Mutational analysis of a nanobody designed against an acyl carrier protein

The serine of the conserved DSL motif, to which acyl carrier proteins attach their phosphopantetheine arm, lay at the centre of the modelled binding site. The target was the acyl carrier protein of Frisingicoccus sp., and the binder was a 123-residue nanobody (VHH). All structures and binding effects were computed rather than measured.

Target sequence: MLERIKETIANTLAVDADIIKPETSLKEDLEADSLDFVELVMSLEDEFDVKIGEDDTAKIQTVQDIIDYLKAQGVEE

Starting nanobody: QVQLQESGGGLVQAGGSLRLSCAASGRTFSDYLMGWFRQAPGKEREFVTAIRMSDGKANYADSVKGRFTISRDNAKNTAYLQMNSLKPEDTAVYYCAGINPDYLSFFGEDSYWGQGTQVTVSS

Modelled complex:
Amino acid sequence: MLERIKETIANTLAVDADIIKPETSLKEDLEADSLDFVELVMSLEDEFDVKIGEDDTAKIQTVQDIIDYLKAQGVEE
Amino acid sequence: QVQLQESGGGLVQAGGSLRLSCAASGRTFSDYLMGWFRQAPGKEREFVTAIRMSDGKANYADSVKGRFTISRDNAKNTAYLQMNSLKPEDTAVYYCAGINPDYLSFFGEDSYWGQGTQVTVSS
Repeated sequence: MLERIKETIANTLAVDADIIKPETSLKEDLEADSLDFVELVMSLEDEFDVKIGEDDTAKIQTVQDIIDYLKAQGVEE
Repeated sequence: QVQLQESGGGLVQAGGSLRLSCAASGRTFSDYLMGWFRQAPGKEREFVTAIRMSDGKANYADSVKGRFTISRDNAKNTAYLQMNSLKPEDTAVYYCAGINPDYLSFFGEDSYWGQGTQVTVSS
């Protein structure tokens, strides 16, 4: 799971996947803005075949938040 | 004080076109993102498109790429959405949004929303 998340983030935000850790902040560490974030959300939905609602997107700040959300949706690994 | 005035919605036949406008007042939006979300009956609100007002960089949902074009006019504090090749699936209330790009989510604290405009595409 984590490696697929890192790859999706790296491709969307044009950053090195090796610098991405669970504690990495999308805004503070990767300097994502809301345009970057909406693109990332769409890419995550496509990669993991899930829907990420408005309330859930507002709660996502770190890579760990993405992991926790996907686990709550029943996504394995 | 801050208001987003939406216009341009209506009823159109499939294959037709509409142009939406979102005129902002009460502050300058030249450093902001502006865009549209839409909500169809029984569905959650979904992202359609947004444009960075400062440089014109835009992003589009896959469902509208090639059919919709967003543009901006900073002198009028206004964003425009040209919708071509409309399909019944595009029927929804379209909400204009404006957000400080320093925030991660359009649904966070420093965001502004219009009242919505109905777009109906008949077969």

Residues were numbered sequentially along each chain, not by an antibody scheme. Around the motif serine, S34, the target presented a mostly helical surface that mixed hydrophobic residues (L35, F37, V38, M42) with acidic ones (D33, D36, E39, E54). In the starting model, the nanobody's CDR1 and CDR2 met the region around target L35, while CDR3 reached target K27, S34, F37 and E54. The framework also took part, with F47 lying against target V38 and M42 and R45 forming a salt bridge with target E54. Each step mutated the best nanobody so far, termed the baseline, and was compared with it.

In step 1, K to Q at position 57, I to K at position 99 and D to P at position 102 likely made the nanobody a looser binder than the baseline, according to the prediction. K57 in CDR2 had rested on target L35, while in CDR3 I99 had grazed target S34 and D102 had made a backbone hydrogen bond with target K27. The variant could not be placed reliably on the target, so its contacts were unknown and no single mutation could be blamed.

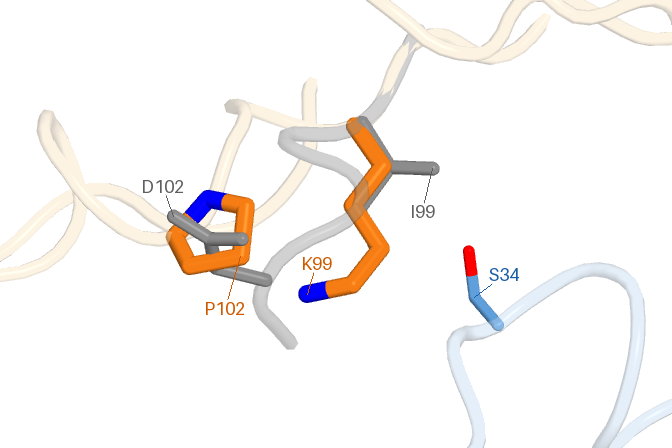
I to K at position 99 and D to P at position 102, overlaid on the baseline pose near target S34, with old side chains in gray, new ones in orange and target residues in blue. These views use one predicted model apiece and draw its polar contacts as dashes; the discussion ignores those that don't recur across predictions.

In step 2, D to N at position 102 gave predicted target engagement comparable to the baseline and was not kept. The backbone hydrogen bond with target K27 persisted, suggesting that it did not need a negative charge at this position.

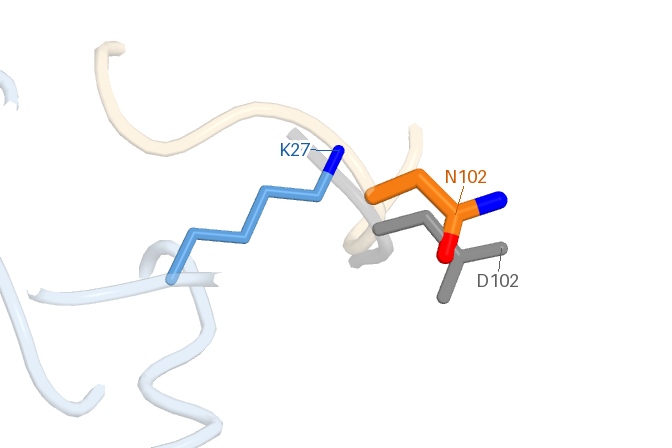
D to N at position 102, beside target K27.

In step 3, Y to H at position 103 with F to K at position 107 seemed to diminish predicted affinity. In the baseline CDR3, Y103 shared a main-chain hydrogen bond with target S34, and F107 lay against target E54. A lysine could in principle pair with that glutamate, but no dependable pose emerged to support this.

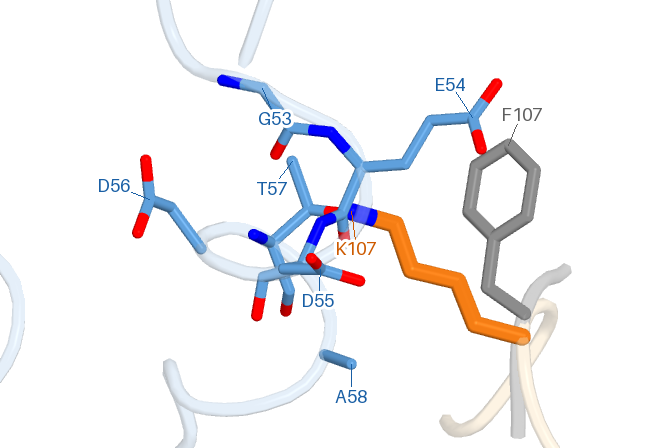
F to K at position 107, overlaid on the baseline pose near target G53 to A58.

In step 4, P to H at position 101 and L to Y at position 104 were predicted to make a looser binder, and its placement was uncertain. P101 had only brushed target D33 and S34, whereas L104, also in CDR3, had nestled among target K27, A32, D33, F37 and Q61. Tyrosine may have fitted that pocket poorly, although the two mutations were not separated.

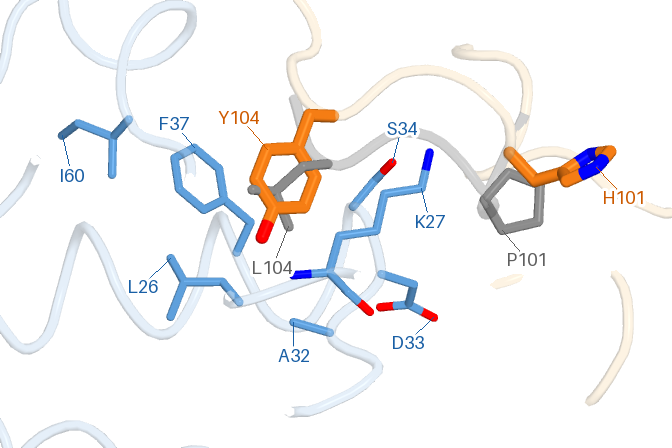
L to Y at position 104 and P to H at position 101, with target K27, A32, D33, S34 and F37.

In step 5, R to W at position 52, S to Y at position 105 and F to L at position 107 reduced computed engagement. R52 in CDR2 had formed a salt bridge with target D33, S105 had lightly touched target S34, F37, T57 and A58, and F107 had met target E54. Lost charge pairing or crowding at position 105 were plausible causes, but the new interface was unresolved.

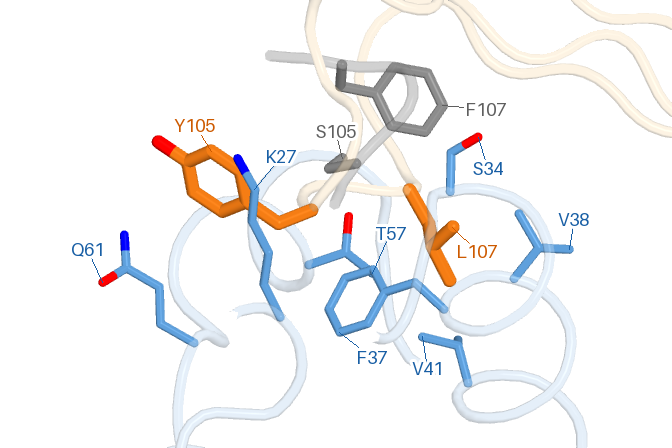
S to Y at position 105 and F to L at position 107, with target S34, F37, V38 and T57.

In step 6, D to E at position 102, Y to R at position 103 and F to G at position 107 appeared to lower modelled affinity. The original residues had contacted target K27, S34 and E54, respectively, and the variant had no well-defined pose. Glycine removed the ring that had covered target E54 and may also have made CDR3 more flexible.

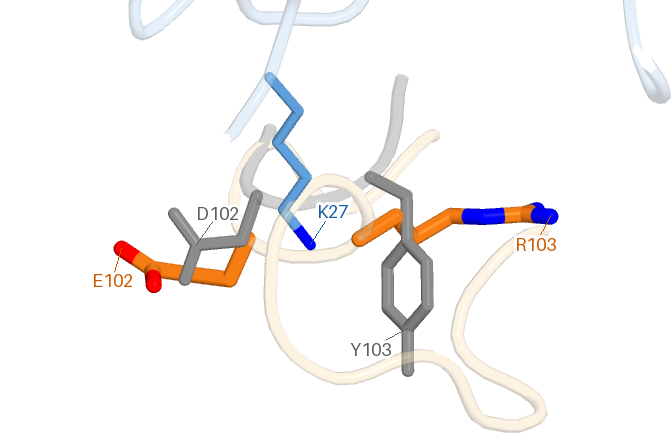
Y to R at position 103 and D to E at position 102, overlaid on the baseline pose near target K27.

In step 7, D to Y at position 102 and F to Y at position 106 likely loosened binding in the model. D102 had hydrogen-bonded with target K27, and F106 had leaned on target S34. Both replacements added bulk to CDR3, but without a trustworthy pose the contacts offered no explanation.

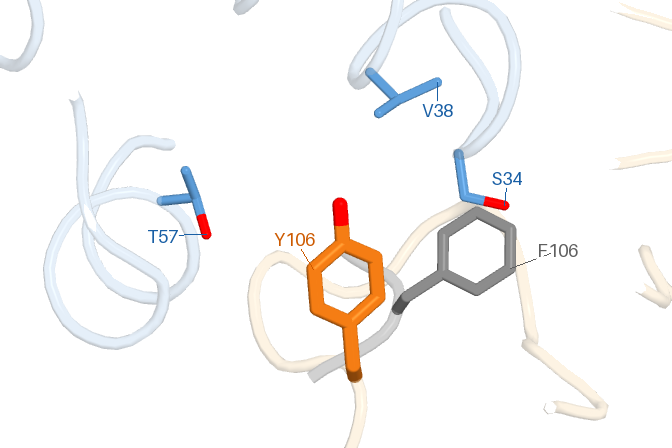
F to Y at position 106, overlaid on the baseline pose near target S34, V38 and T57.

In step 8, L to V at position 104 reduced predicted engagement and left the binding mode uncertain. This single mutation isolated the leucine in the pocket formed by target K27, A32, D33, F37 and Q61. Valine is also hydrophobic, but it is shorter and branches nearer the backbone, so the pocket probably required shape and reach as well.

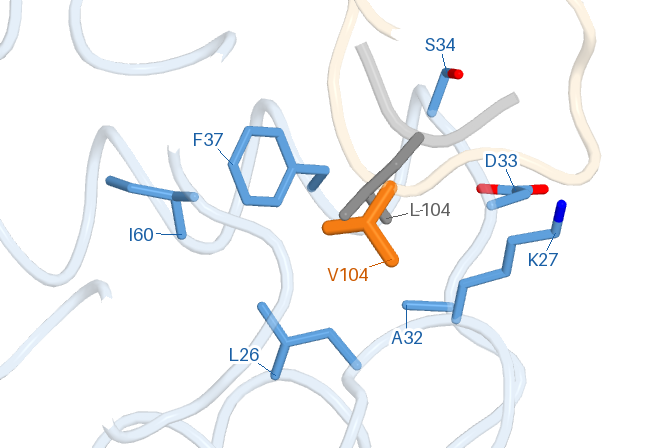
L to V at position 104, with target L26, K27, A32, F37 and I60.

In step 9, N to L at position 59 with D to L at position 102 seemed to weaken computed affinity. N59 in CDR2 had touched target L35 and hydrogen-bonded to target E39, while D102 had bonded with target K27. Leucine side chains cannot form hydrogen bonds, but the paired mutations and an unreliable pose left the cause open.

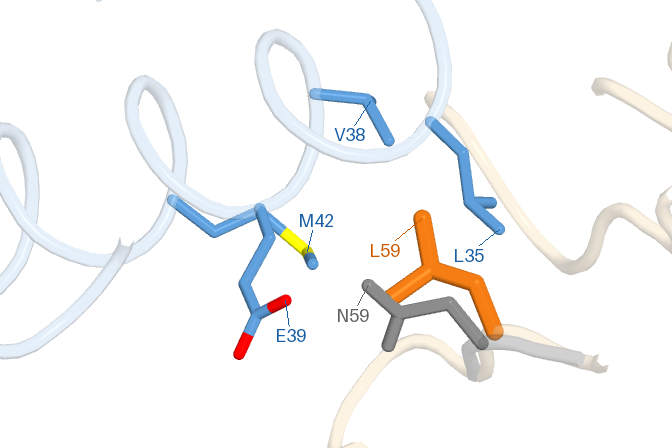
N to L at position 59, overlaid on the baseline pose near target L35, V38, E39 and M42.

In step 10, L to H at position 104 was predicted to give a looser binder. No credible arrangement replaced the leucine's contacts around target A32 and F37. A flat, polar imidazole presumably matched this pocket less well than an aliphatic chain.

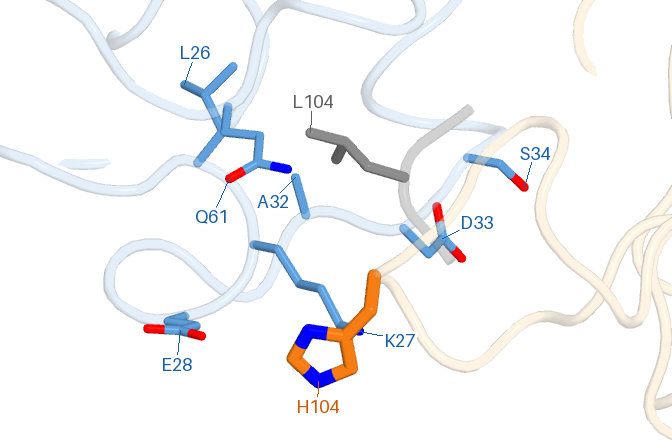
L to H at position 104, overlaid on the baseline pose near target K27, A32, D33 and Q61.

In step 11, N to H at position 59, L to Y at position 104 and F to M at position 106 lowered modelled engagement. The replaced residues had contacted target L35 and E39, the pocket beside target F37, and target S34, respectively, and their successors could not be positioned with confidence. Given steps 8 and 10, losing L104 might have been enough.

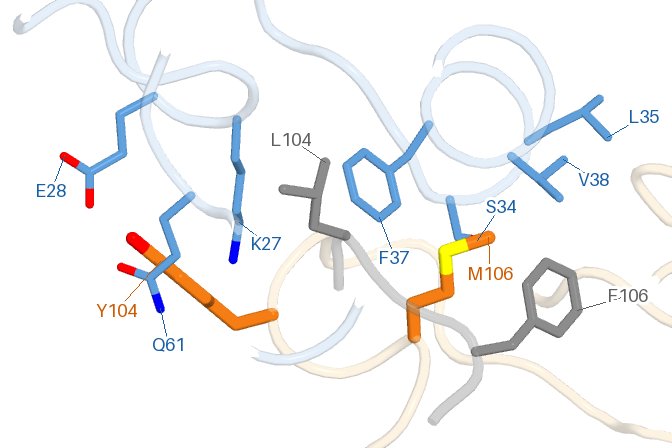
L to Y at position 104 and F to M at position 106, overlaid on the baseline pose near target K27, S34, F37 and V38.

In step 12, Y to V at position 103 seemed to leave predicted affinity intact, and the baseline was retained. The main-chain hydrogen bond with target S34 gave way to a marginal contact, suggesting that neither that bond nor the aromatic ring was essential.

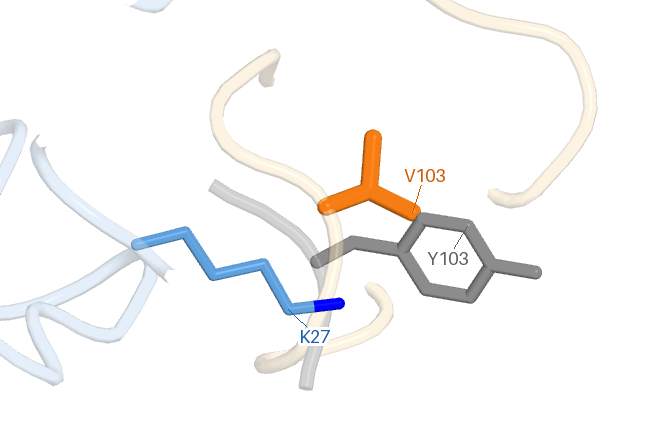
Y to V at position 103, beside target K27.

In step 13, S to I at position 105 and F to P at position 106 likely made a looser binder in the computation. S105 had sat near target F37, T57 and A58, and F106 against target S34. Isoleucine may have crowded that space, or proline may have distorted the loop, but the pose was too uncertain to tell.

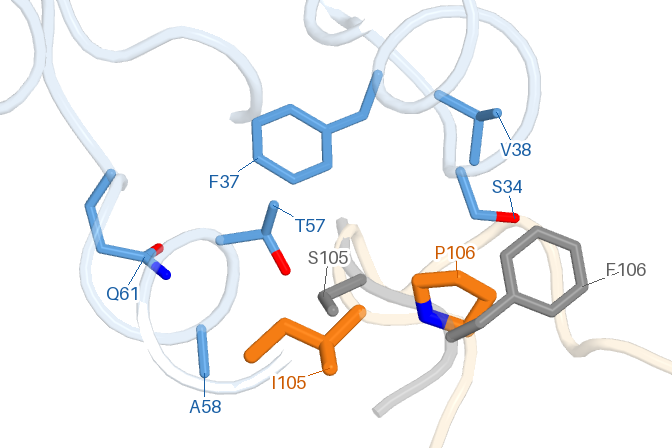
S to I at position 105 and F to P at position 106, with target S34, F37, V38, T57 and A58.

In step 14, K to G at position 57, P to Y at position 101 and L to F at position 104 reduced expected engagement, with no settled pose. Glycine removed the side chain resting on target L35, and aromatic rings replaced both the proline near target D33 and the pocket leucine. The result agreed with a preference for L104 without isolating it.

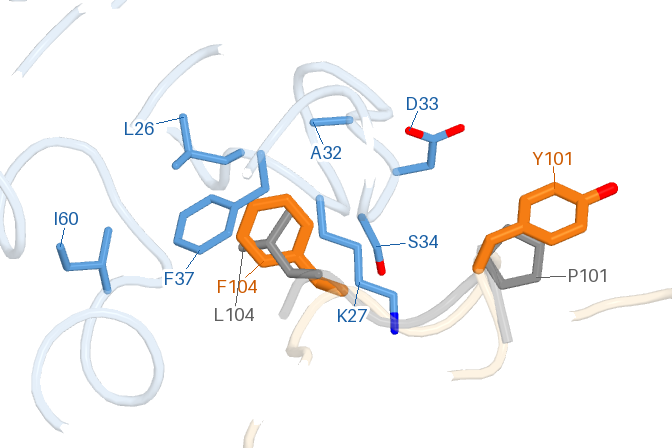
L to F at position 104 and P to Y at position 101, with target K27, A32, D33, S34 and F37.

In step 15, N to I at position 59 with N to D at position 100 seemed to enhance predicted affinity, and this variant became the baseline. I59 gave up the hydrogen bond to target E39 but packed against target L35, V38 and E39. In CDR3, position 100 went from no steady contact to grazing target S34, while F106 lost its packing on that serine. Better coverage of the hydrophobic helix face was a plausible cause, although D100 may have contributed. Leucine at position 59 had been part of a poorer variant in step 9, so either side-chain shape or the accompanying mutation probably mattered.

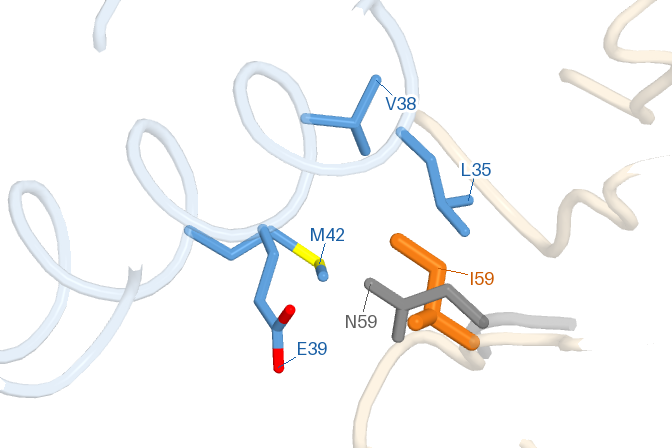
N to I at position 59, with target L35, V38, E39 and M42.

In step 16, K to R at position 57 was predicted to make the binder neither tighter nor looser, and it was not adopted. R57 stayed on target L35 and added salt bridges with target D36 and E39. Elsewhere, L33 met target D33, R52 paired with target D36, and F106 regained target S34. These added contacts did not explain the unchanged outcome.

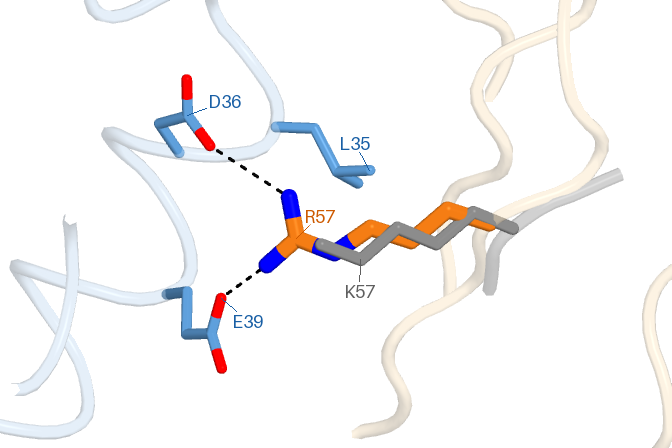
K to R at position 57, with target L35, D36 and E39.

In step 17, L to V at position 33 greatly improved computed engagement and was carried forward. In CDR1, L33 had packed against target S34 and L35, whereas V33 kept only the latter contact. R52 gained a salt bridge with target D36, I99 settled against target S34, and S105 hydrogen-bonded to target T57, although D102 lost its bond with target K27. The smaller side chain probably made room beside the serine, letting the neighbouring loops seat more closely.

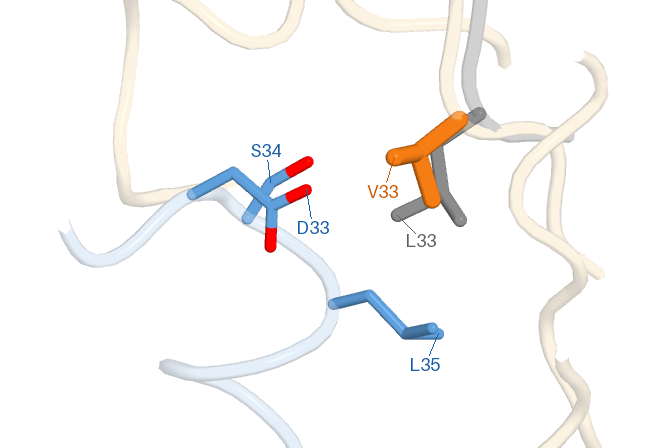
L to V at binder position 33, with target D33, S34 and L35.

In step 18, D to N at position 31, K to R at position 57 and D to Q at position 102 appeared to enhance modelled affinity, and all were kept. Position 31 in CDR1 had no steady target contact before or after. R57 remained on target L35 and paired with target E39, and Q102 restored the backbone hydrogen bond with target K27. P101 gained packing on target D33 and a main-chain bond with target S34, S105 packed on target T57, and L104 lost contact with target D33. Shedding negative charge may have suited the acidic target, but no single mutation could be credited, particularly as R57 and a neutral residue at position 102 had each made little difference on earlier baselines.

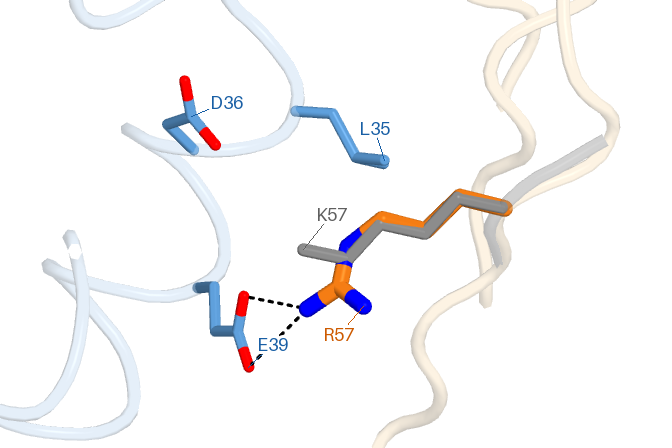
K to R at position 57, shown with target L35, D36 and E39.

The best design overall came from step 18 and was predicted to bind far better than the starting nanobody, with a confidently modelled interface. It carried N31, V33, R57, I59, D100 and Q102.

Final nanobody: QVQLQESGGGLVQAGGSLRLSCAASGRTFSNYVMGWFRQAPGKEREFVTAIRMSDGRAIYADSVKGRFTISRDNAKNTAYLQMNSLKPEDTAVYYCAGIDPQYLSFFGEDSYWGQGTQVTVSS

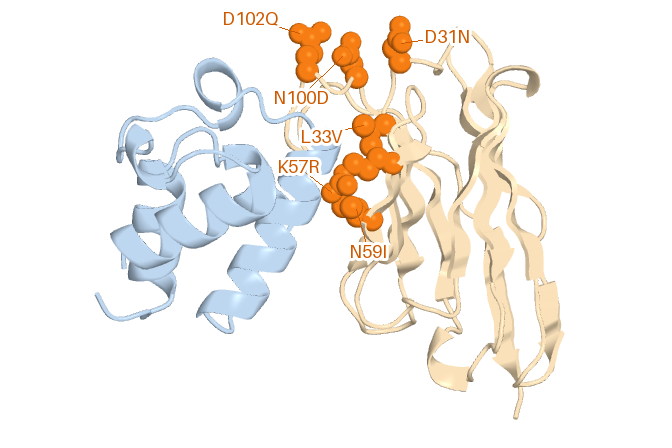
The final complex, with the target in pale blue, the nanobody in pale orange and the side chains that differ from the start as orange spheres.

Overall, the predictions favored aliphatic side chains of closely matched size. The clearest preferences were leucine at binder position 104, in the pocket lined by target K27, A32, F37 and Q61, and the smaller valine at position 33, beside target L35. I59 and framework F47 covered the hydrophobic face formed by target L35, V38 and M42. Around it, arginines met the acidic residues, with R45 at target E54, R52 at target D33 and D36, and R57 at target E39, although extra salt bridges alone did not ensure a gain. CDR3 completed the interface, with I99 and P101 at target S34, Q102 at target K27, a small polar S105 at target T57, and aromatic F106 and F107 on target V38 and E54. Position 103 tolerated valine. The predictions argued against shorter or ring-bearing residues at position 104 and, on the weaker evidence of combined mutations, against enlarging P101 or S105 and replacing R52, F106 or F107.